The target is an immunity protein 35 domain-containing protein from Mycobacteriaceae.

Target sequence: MTDPADFERLSRNWIHWSEVAGLTEVSVSTDCADCAILFSSSDSSVHLRHDGDWWVVDTVNDRRQRANDTARFSSYELAEKYLVFIWGSAARSVQRAPLPGPALYQLGFSPDVEALPISEGVYELRSAEGRAVLPEPYATIVSRLIGKPLDEIEEILRAG

Starting minibinder: MSEEEAREEALEEIFKLAQFYAKRYYGGKKFKSPEEAFEFFKKTMEDFEMFAGIFEALLEKRR

This is the structural model for those sequences.
């Protein structure tokens, strides 16, 4: 771990978007044997782990099915942007508000980002801000987010 | 392109995404139709609404 990650902002976003989504049993814990921090609710959990130089996202759905390595980011900041976007989008879905993801997907890969296919359906994104590895449709979506400050991502999620 | 053709192409792309996710993350389940794949995602993927939104975006792109 290159720096004790300050999970405060990410945790506040998890709690906030969970409240907007009406989720129950919402918790945040660093007492996690296989991750740096665990974000949980009655419906699902996100396990954020630091594995070598990568921040890796694993998820568990409401049927207790685990999906490992759903996304990787070369920095905590990038992982934070992704998770905040995902949680805010889910909350907007529950509120029946328009989702920002599909619109970003429709734009295609950002011209400011190099998108390298590394296996079927999976891309490595390379930008001035760092690197990410994840499958479509999130590869395209994240290419449009990676260059935005977190404040702007939060504003997209609050705006109509 | 006709509305029906645009719909078929959009369904094909979503089906490929569903098949990819099932293979990579959910034990390799294979689907016989796009409808079967959507039912799997409704029961398995928490962000099903994101995928539904992608379907609509793909359909509009092809019109």

All structures and outcomes here come from computational prediction and may not match real binding.

Design 1 makes the edit E49D in the binder's third helix, where the glutamate rests against target S93. The result is expected to be a stronger binder than the start and becomes the best design so far. D49 hydrogen-bonds to S93 and also touches target L99. The shorter side chain probably holds its carboxylate at a better distance from the serine, though the whole binder also shifts on the target.

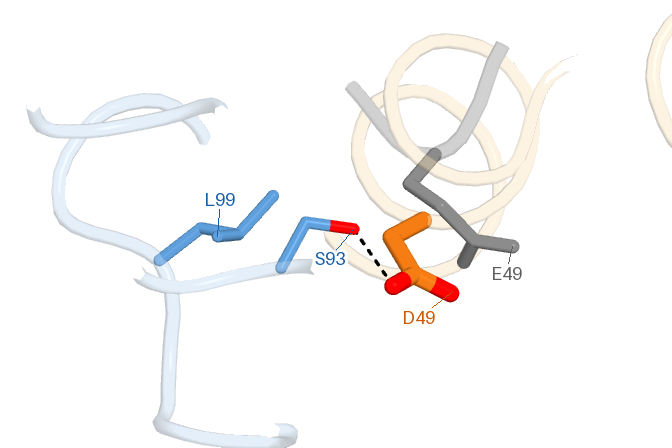
E49D beside target S93 and L99, with the old side chain in gray, the new one in orange and target residues in blue. Only one of the repeated predictions is pictured each time, with dashes for its possible hydrogen bonds; only those that persist from model to model count as bonds in the text.

Design 2 adds Y26R, replacing a loop tyrosine that lies against target N61 and R63. A weaker binder is expected, and the edit is dropped. R26 finds no lasting contact, perhaps because a flexible, positive side chain is a poor substitute for a ring next to the target's arginine.

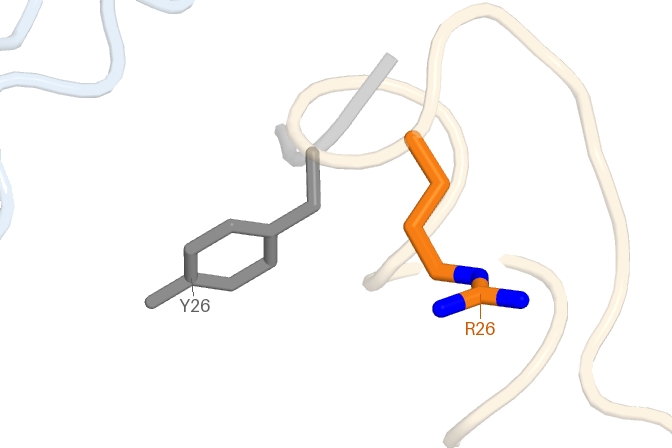
Y26R, with the old binder overlaid on the new pose and no target residue near enough to draw.

Design 3 tries D49T, changing the aspartate that bonds to target S93 and touches L99. It is expected to bind more weakly than design 1. Threonine keeps these interactions, so the local contacts do not explain the drop.

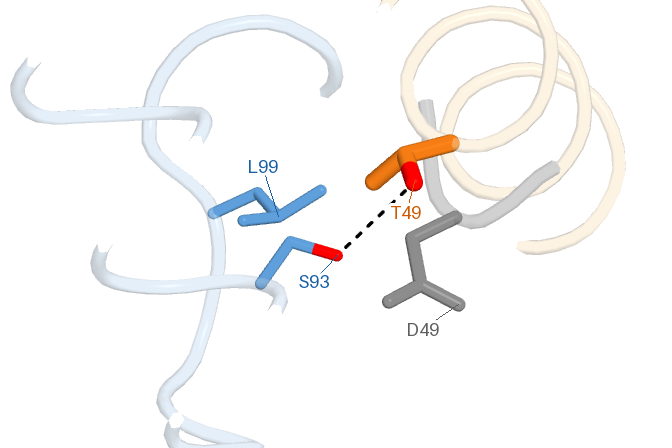
D49T with target S93 and L99.

Design 4 combines F20R/D49E. Binder F20, in the first helix, covers target E120 and G121, while D49 bonds to target S93. The pair is expected to give a weaker binder. R20 touches only E120, without a salt bridge, and E49 loses the hydrogen bond and the contact with target L99. Undoing the first edit could be enough to account for this, so the arginine's effect is unclear.

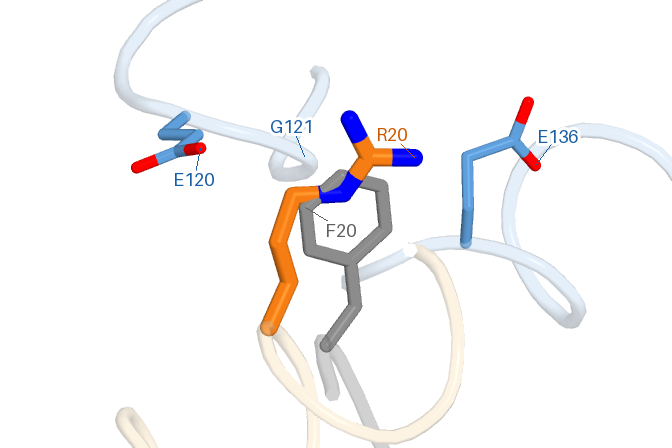
F20R with target E120, G121 and E136.

Design 5 carries G53Q, at a third-helix glycine that only grazes target P102. The expectation is a much weaker binder. Q53 presses against target L99 and P102, while binder Y26 and F40 lose touch with target R63. Glycine probably lets the helix lie close to the target, and a long side chain may prop it away.

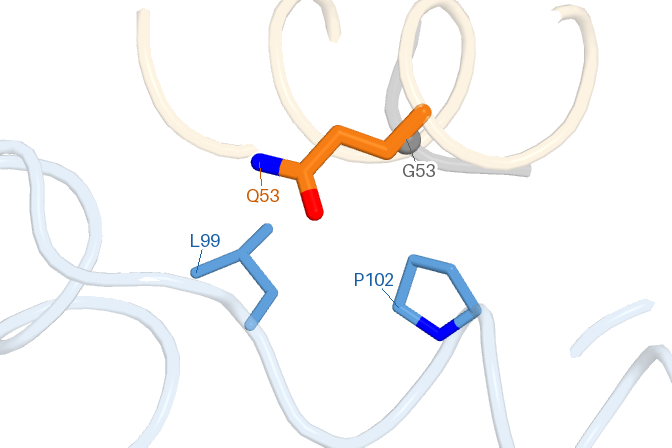
G53Q with target L99 and P102.

Design 6 pairs M45F/D49E. Both original residues hydrogen-bond to target S93, M45 through its backbone. This design is expected to be a far weaker binder, and the model cannot place it reliably on the target. The ring may crowd the start of the third helix, but its effect cannot be separated from the return to glutamate.

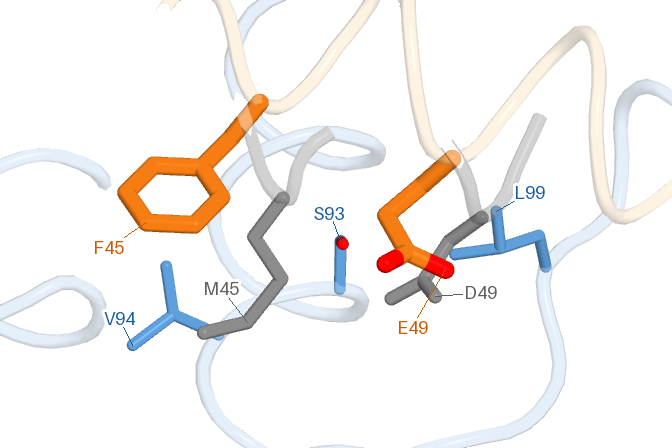
M45F/D49E with target S93, V94 and L99.

Design 7 makes F40V/A57V. In the binder's second helix, F40 lies against target R63 and bonds to it through the backbone; in the third, A57 touches target Q106. Together the edits are expected to make a weaker binder. V57 reaches target P102 as well as Q106, but V40 has no persistent contact. Losing the hold on R63 is a plausible cause, though either edit may contribute.

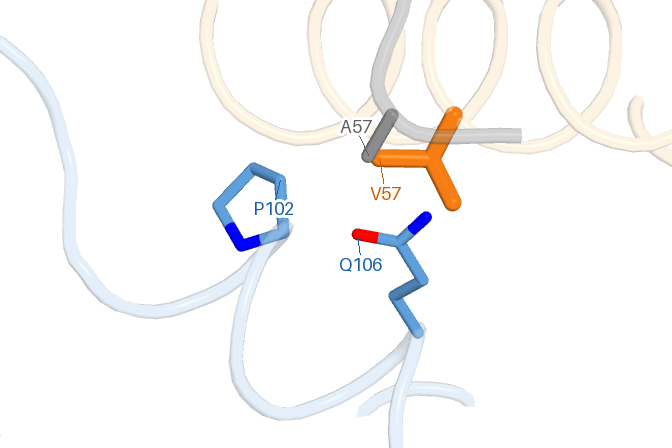
A57V with target P102 and Q106.

Design 8 introduces R24T in the first helix, where the arginine touches target T70 and P135 and bonds to the backbone of D69. It is expected to be a much stronger binder and replaces design 1 as the best design so far. T24 keeps the contacts with T70 and P135 but gives up the hydrogen bond. Nearby, binder Y26 now bonds to target N61 and touches Q65. A compact side chain may let this end of the helix settle more comfortably.

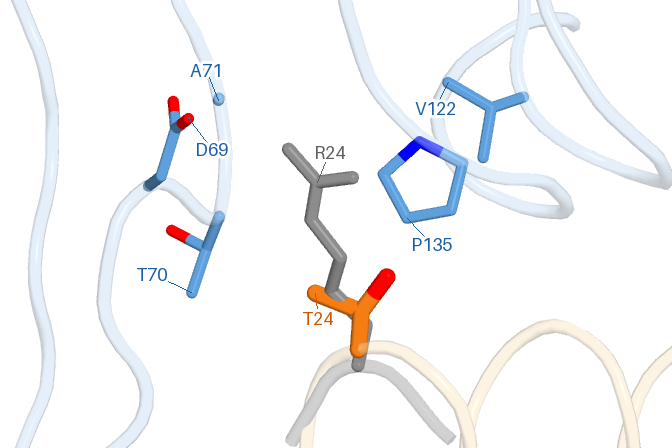
R24T with target D69, T70, A71, V122 and P135.

Design 9 builds on this with Y25F/M50L. Binder Y25 sits against target T70 and Y138 and bonds to Y82, while M50 touches target P137 and Y138. A stronger binder is expected, so both edits are carried forward. F25 keeps T70 and Y138 without the hydroxyl's bond, L50 lies against P102 and Y138, and binder Y21 gains contact with target P137. Nonpolar side chains seem to suit this patch of prolines and tyrosine, but neither edit can be credited alone.

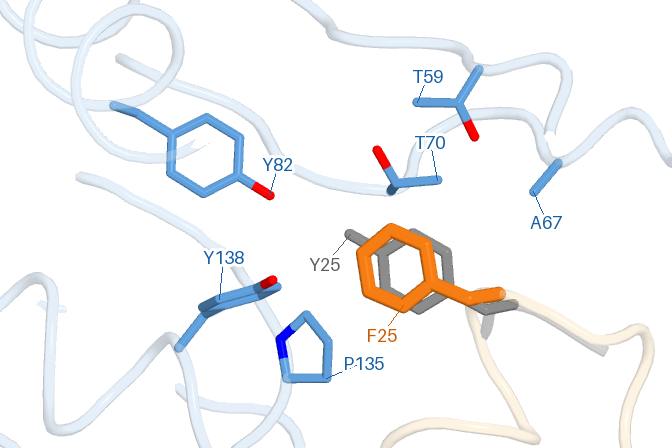
Y25F with target T59, A67, T70, Y82, P135 and Y138.

Design 10 tests F20A, removing the ring that covers target E120 and G121. It is expected to bind about as well as design 9, which remains the best design so far. A20 touches only G121, suggesting that the ring adds little on this polar stretch of loop.

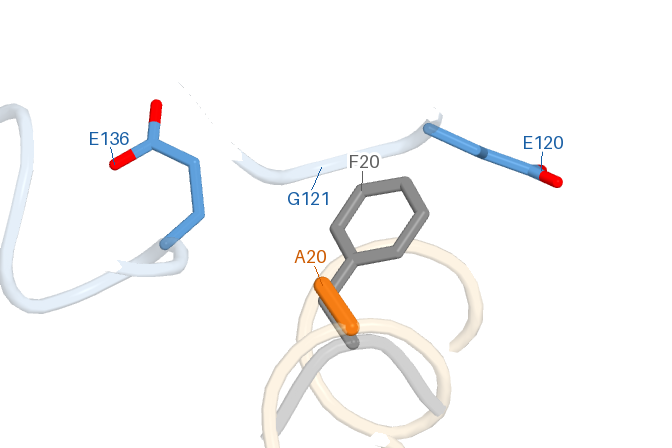
F20A with target E120, G121 and E136.

Design 11 joins M45W/I54E. Binder M45 touches and bonds to target S93, and I54 nestles among target P102, Y105 and P137. The outcome is expected to be a much weaker binder, with no dependable placement on the target. Burying a carboxylate among those rings would be costly, and tryptophan may be too large at 45; either could be responsible.

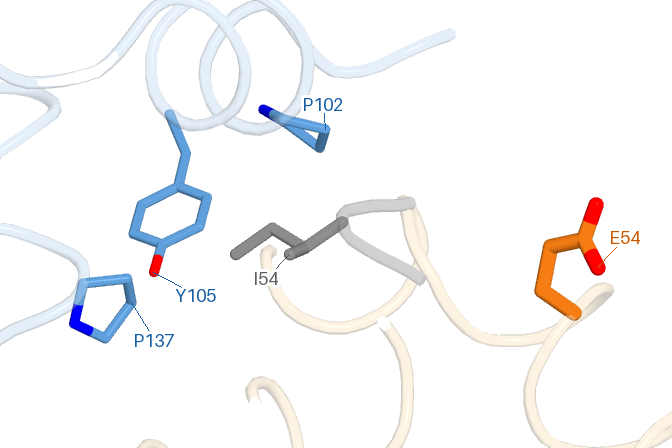
I54E, overlaid on the earlier design's pose, with target P102, Y105 and P137.

Design 12 makes F40D/T44Q. Binder F40 leans on target R63, and the loop residue T44 hydrogen-bonds to target D62 and R63. Binding is expected to be far weaker. D40 merely brushes R63 despite the opposite charges, and Q44 only skims target N61 and D62. This target loop appears to need a close fit that the new pair cannot supply.

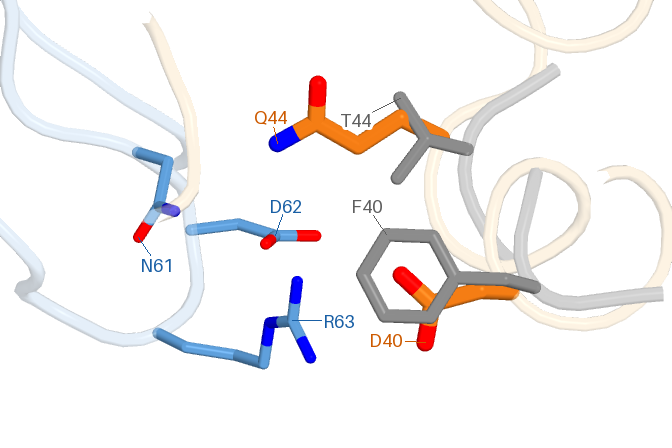
F40D/T44Q with target N61, D62 and R63.

Design 13 carries L17E, at a first-helix leucine that contacts target Y105, E136 and P137. This is expected to be a much weaker binder. E17 gains a hydrogen bond to Y105, but no longer touches P137 and sits close to the negative E136. Repulsion and lost nonpolar contact probably outweigh the new bond.

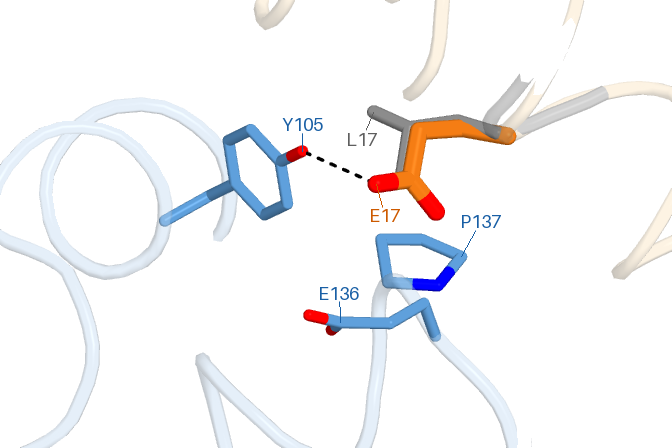
L17E with target Y105, E136 and P137.

Design 14 tries F41E in the second helix, where the phenylalanine hardly reaches target R63. A far weaker binder is expected. E41 makes no lasting contact, and binder Y21, F25 and Y26 lose contacts with target P137, Y138 and R63, respectively. These scattered losses suggest that F41 supports the binder's own fold.

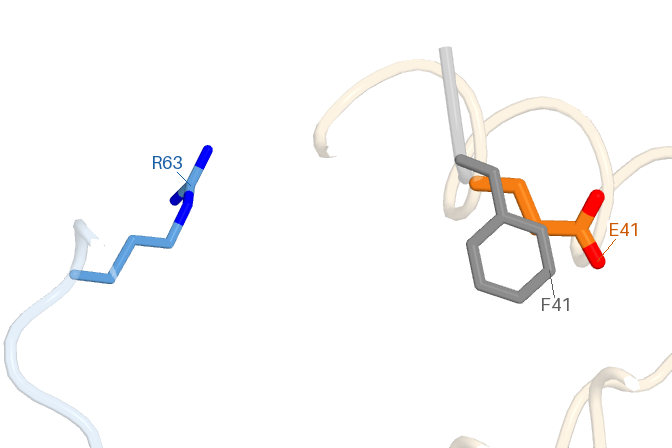
F41E with target R63.

Design 15 makes Y26F, removing the hydroxyl from the ring that rests on target R63. The edit is expected to give a much weaker binder. F26 still touches R63, and although binder K61 loses its bond to the backbone of target Q106, the contacts offer no clear explanation for so large a change.

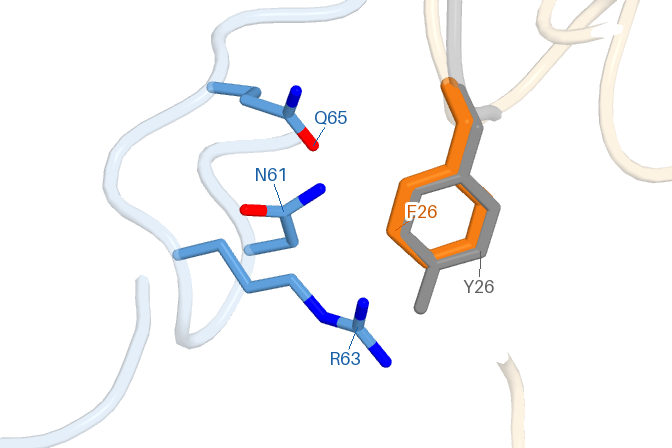
Y26F with target N61, R63 and Q65.

Design 16 places R62F near the end of the binder, where the arginine has no regular contact with the target. Expected binding is essentially unchanged, and the edit is not kept. F62 also stays clear of the target, which probably explains the tolerance.

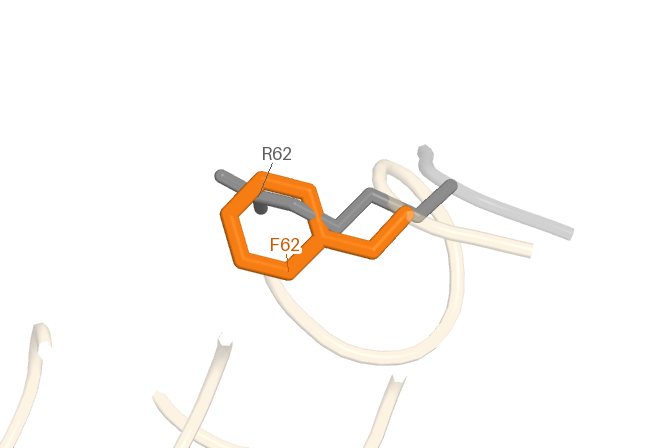
R62F, with no target residue close enough to show.

Design 17 tests M45P, at the methionine that touches target S93 and bonds to it through the backbone. It is expected to be neither a stronger nor a weaker binder, so methionine stays. P45 preserves the backbone bond. Proline often fits at the start of a helix, and the methionine side chain seems dispensable.

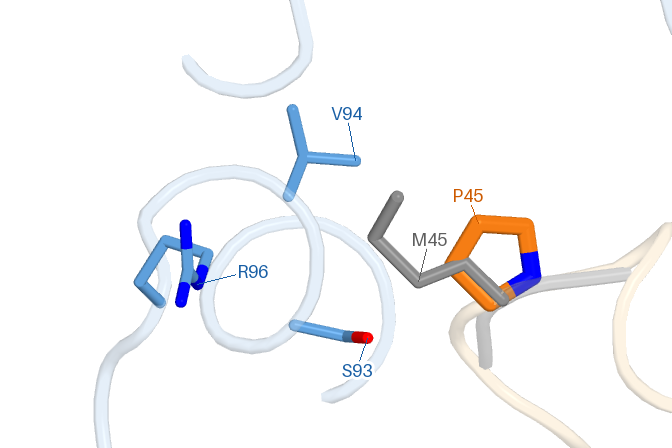
M45P with target S93, V94 and R96.

Design 18 makes K61R, changing a lysine that touches target Q106 and bonds to its backbone. A binder of similar strength is expected, and design 9 stands. R61 makes the same hydrogen bond, so either long, positive side chain appears to serve.

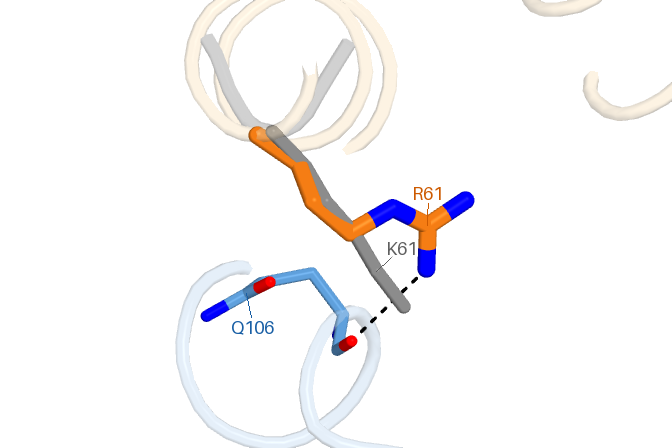
K61R with target Q106.

Design 19 combines Y21R/A57V. Binder Y21 lies against target P137 and Y138, and A57 against target Q106. The combination is expected to be a weaker binder. R21 bonds to Y138 but gives up the ring's packing, and binder F25 loses Y138 too. V57 adds contact with target P102 and a backbone bond to Q106. The lost aromatic packing may be the cause, but valine at 57 is never tested alone.

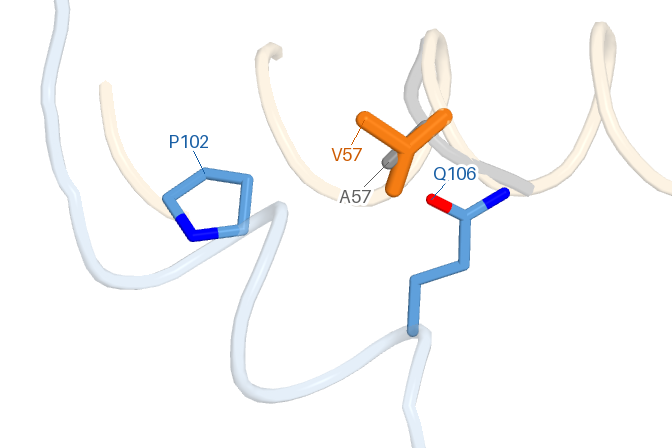
A57V with target P102 and Q106.

The best design overall is design 9, carrying R24T/Y25F/E49D/M50L. It has a confidently modelled interface and is expected to be a much stronger binder than the start.

Final sequence: MSEEEAREEALEEIFKLAQFYAKTFYGGKKFKSPEEAFEFFKKTMEDFDLFAGIFEALLEKRR

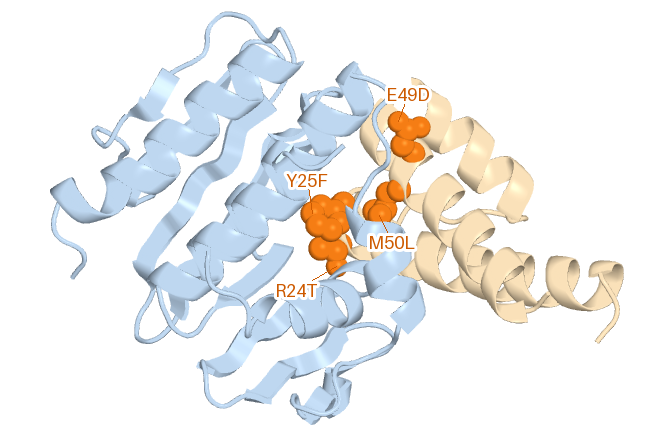
The final complex, with the target in pale blue, the binder in pale orange and the side chains changed from the start as orange spheres.

The predictions favor nonpolar or aromatic side chains at binder positions 17, 21, 25, 50 and 54, covering the target patch formed by P102, Y105, P137 and Y138. Around it, they favor a compact threonine at 24 against target T70 and P135, aspartate at 49 for target S93, and glycine at 53 next to target P102. The target's D62 and R63 loop is best served, among the variants tried, by binder Y26, F40 and T44, with F41 probably supporting the fold behind them.

Binder positions 20 and 62 look tolerant, 45 accepts proline, and 61 takes lysine or arginine. The predictions argue against an acid near target E136 or at binder 41, a long side chain at 53, and any loss of the tyrosine at 26. With less certainty, since these edits come in pairs, they also discourage charges at 21 or 54, large rings at 45 and valine at 57.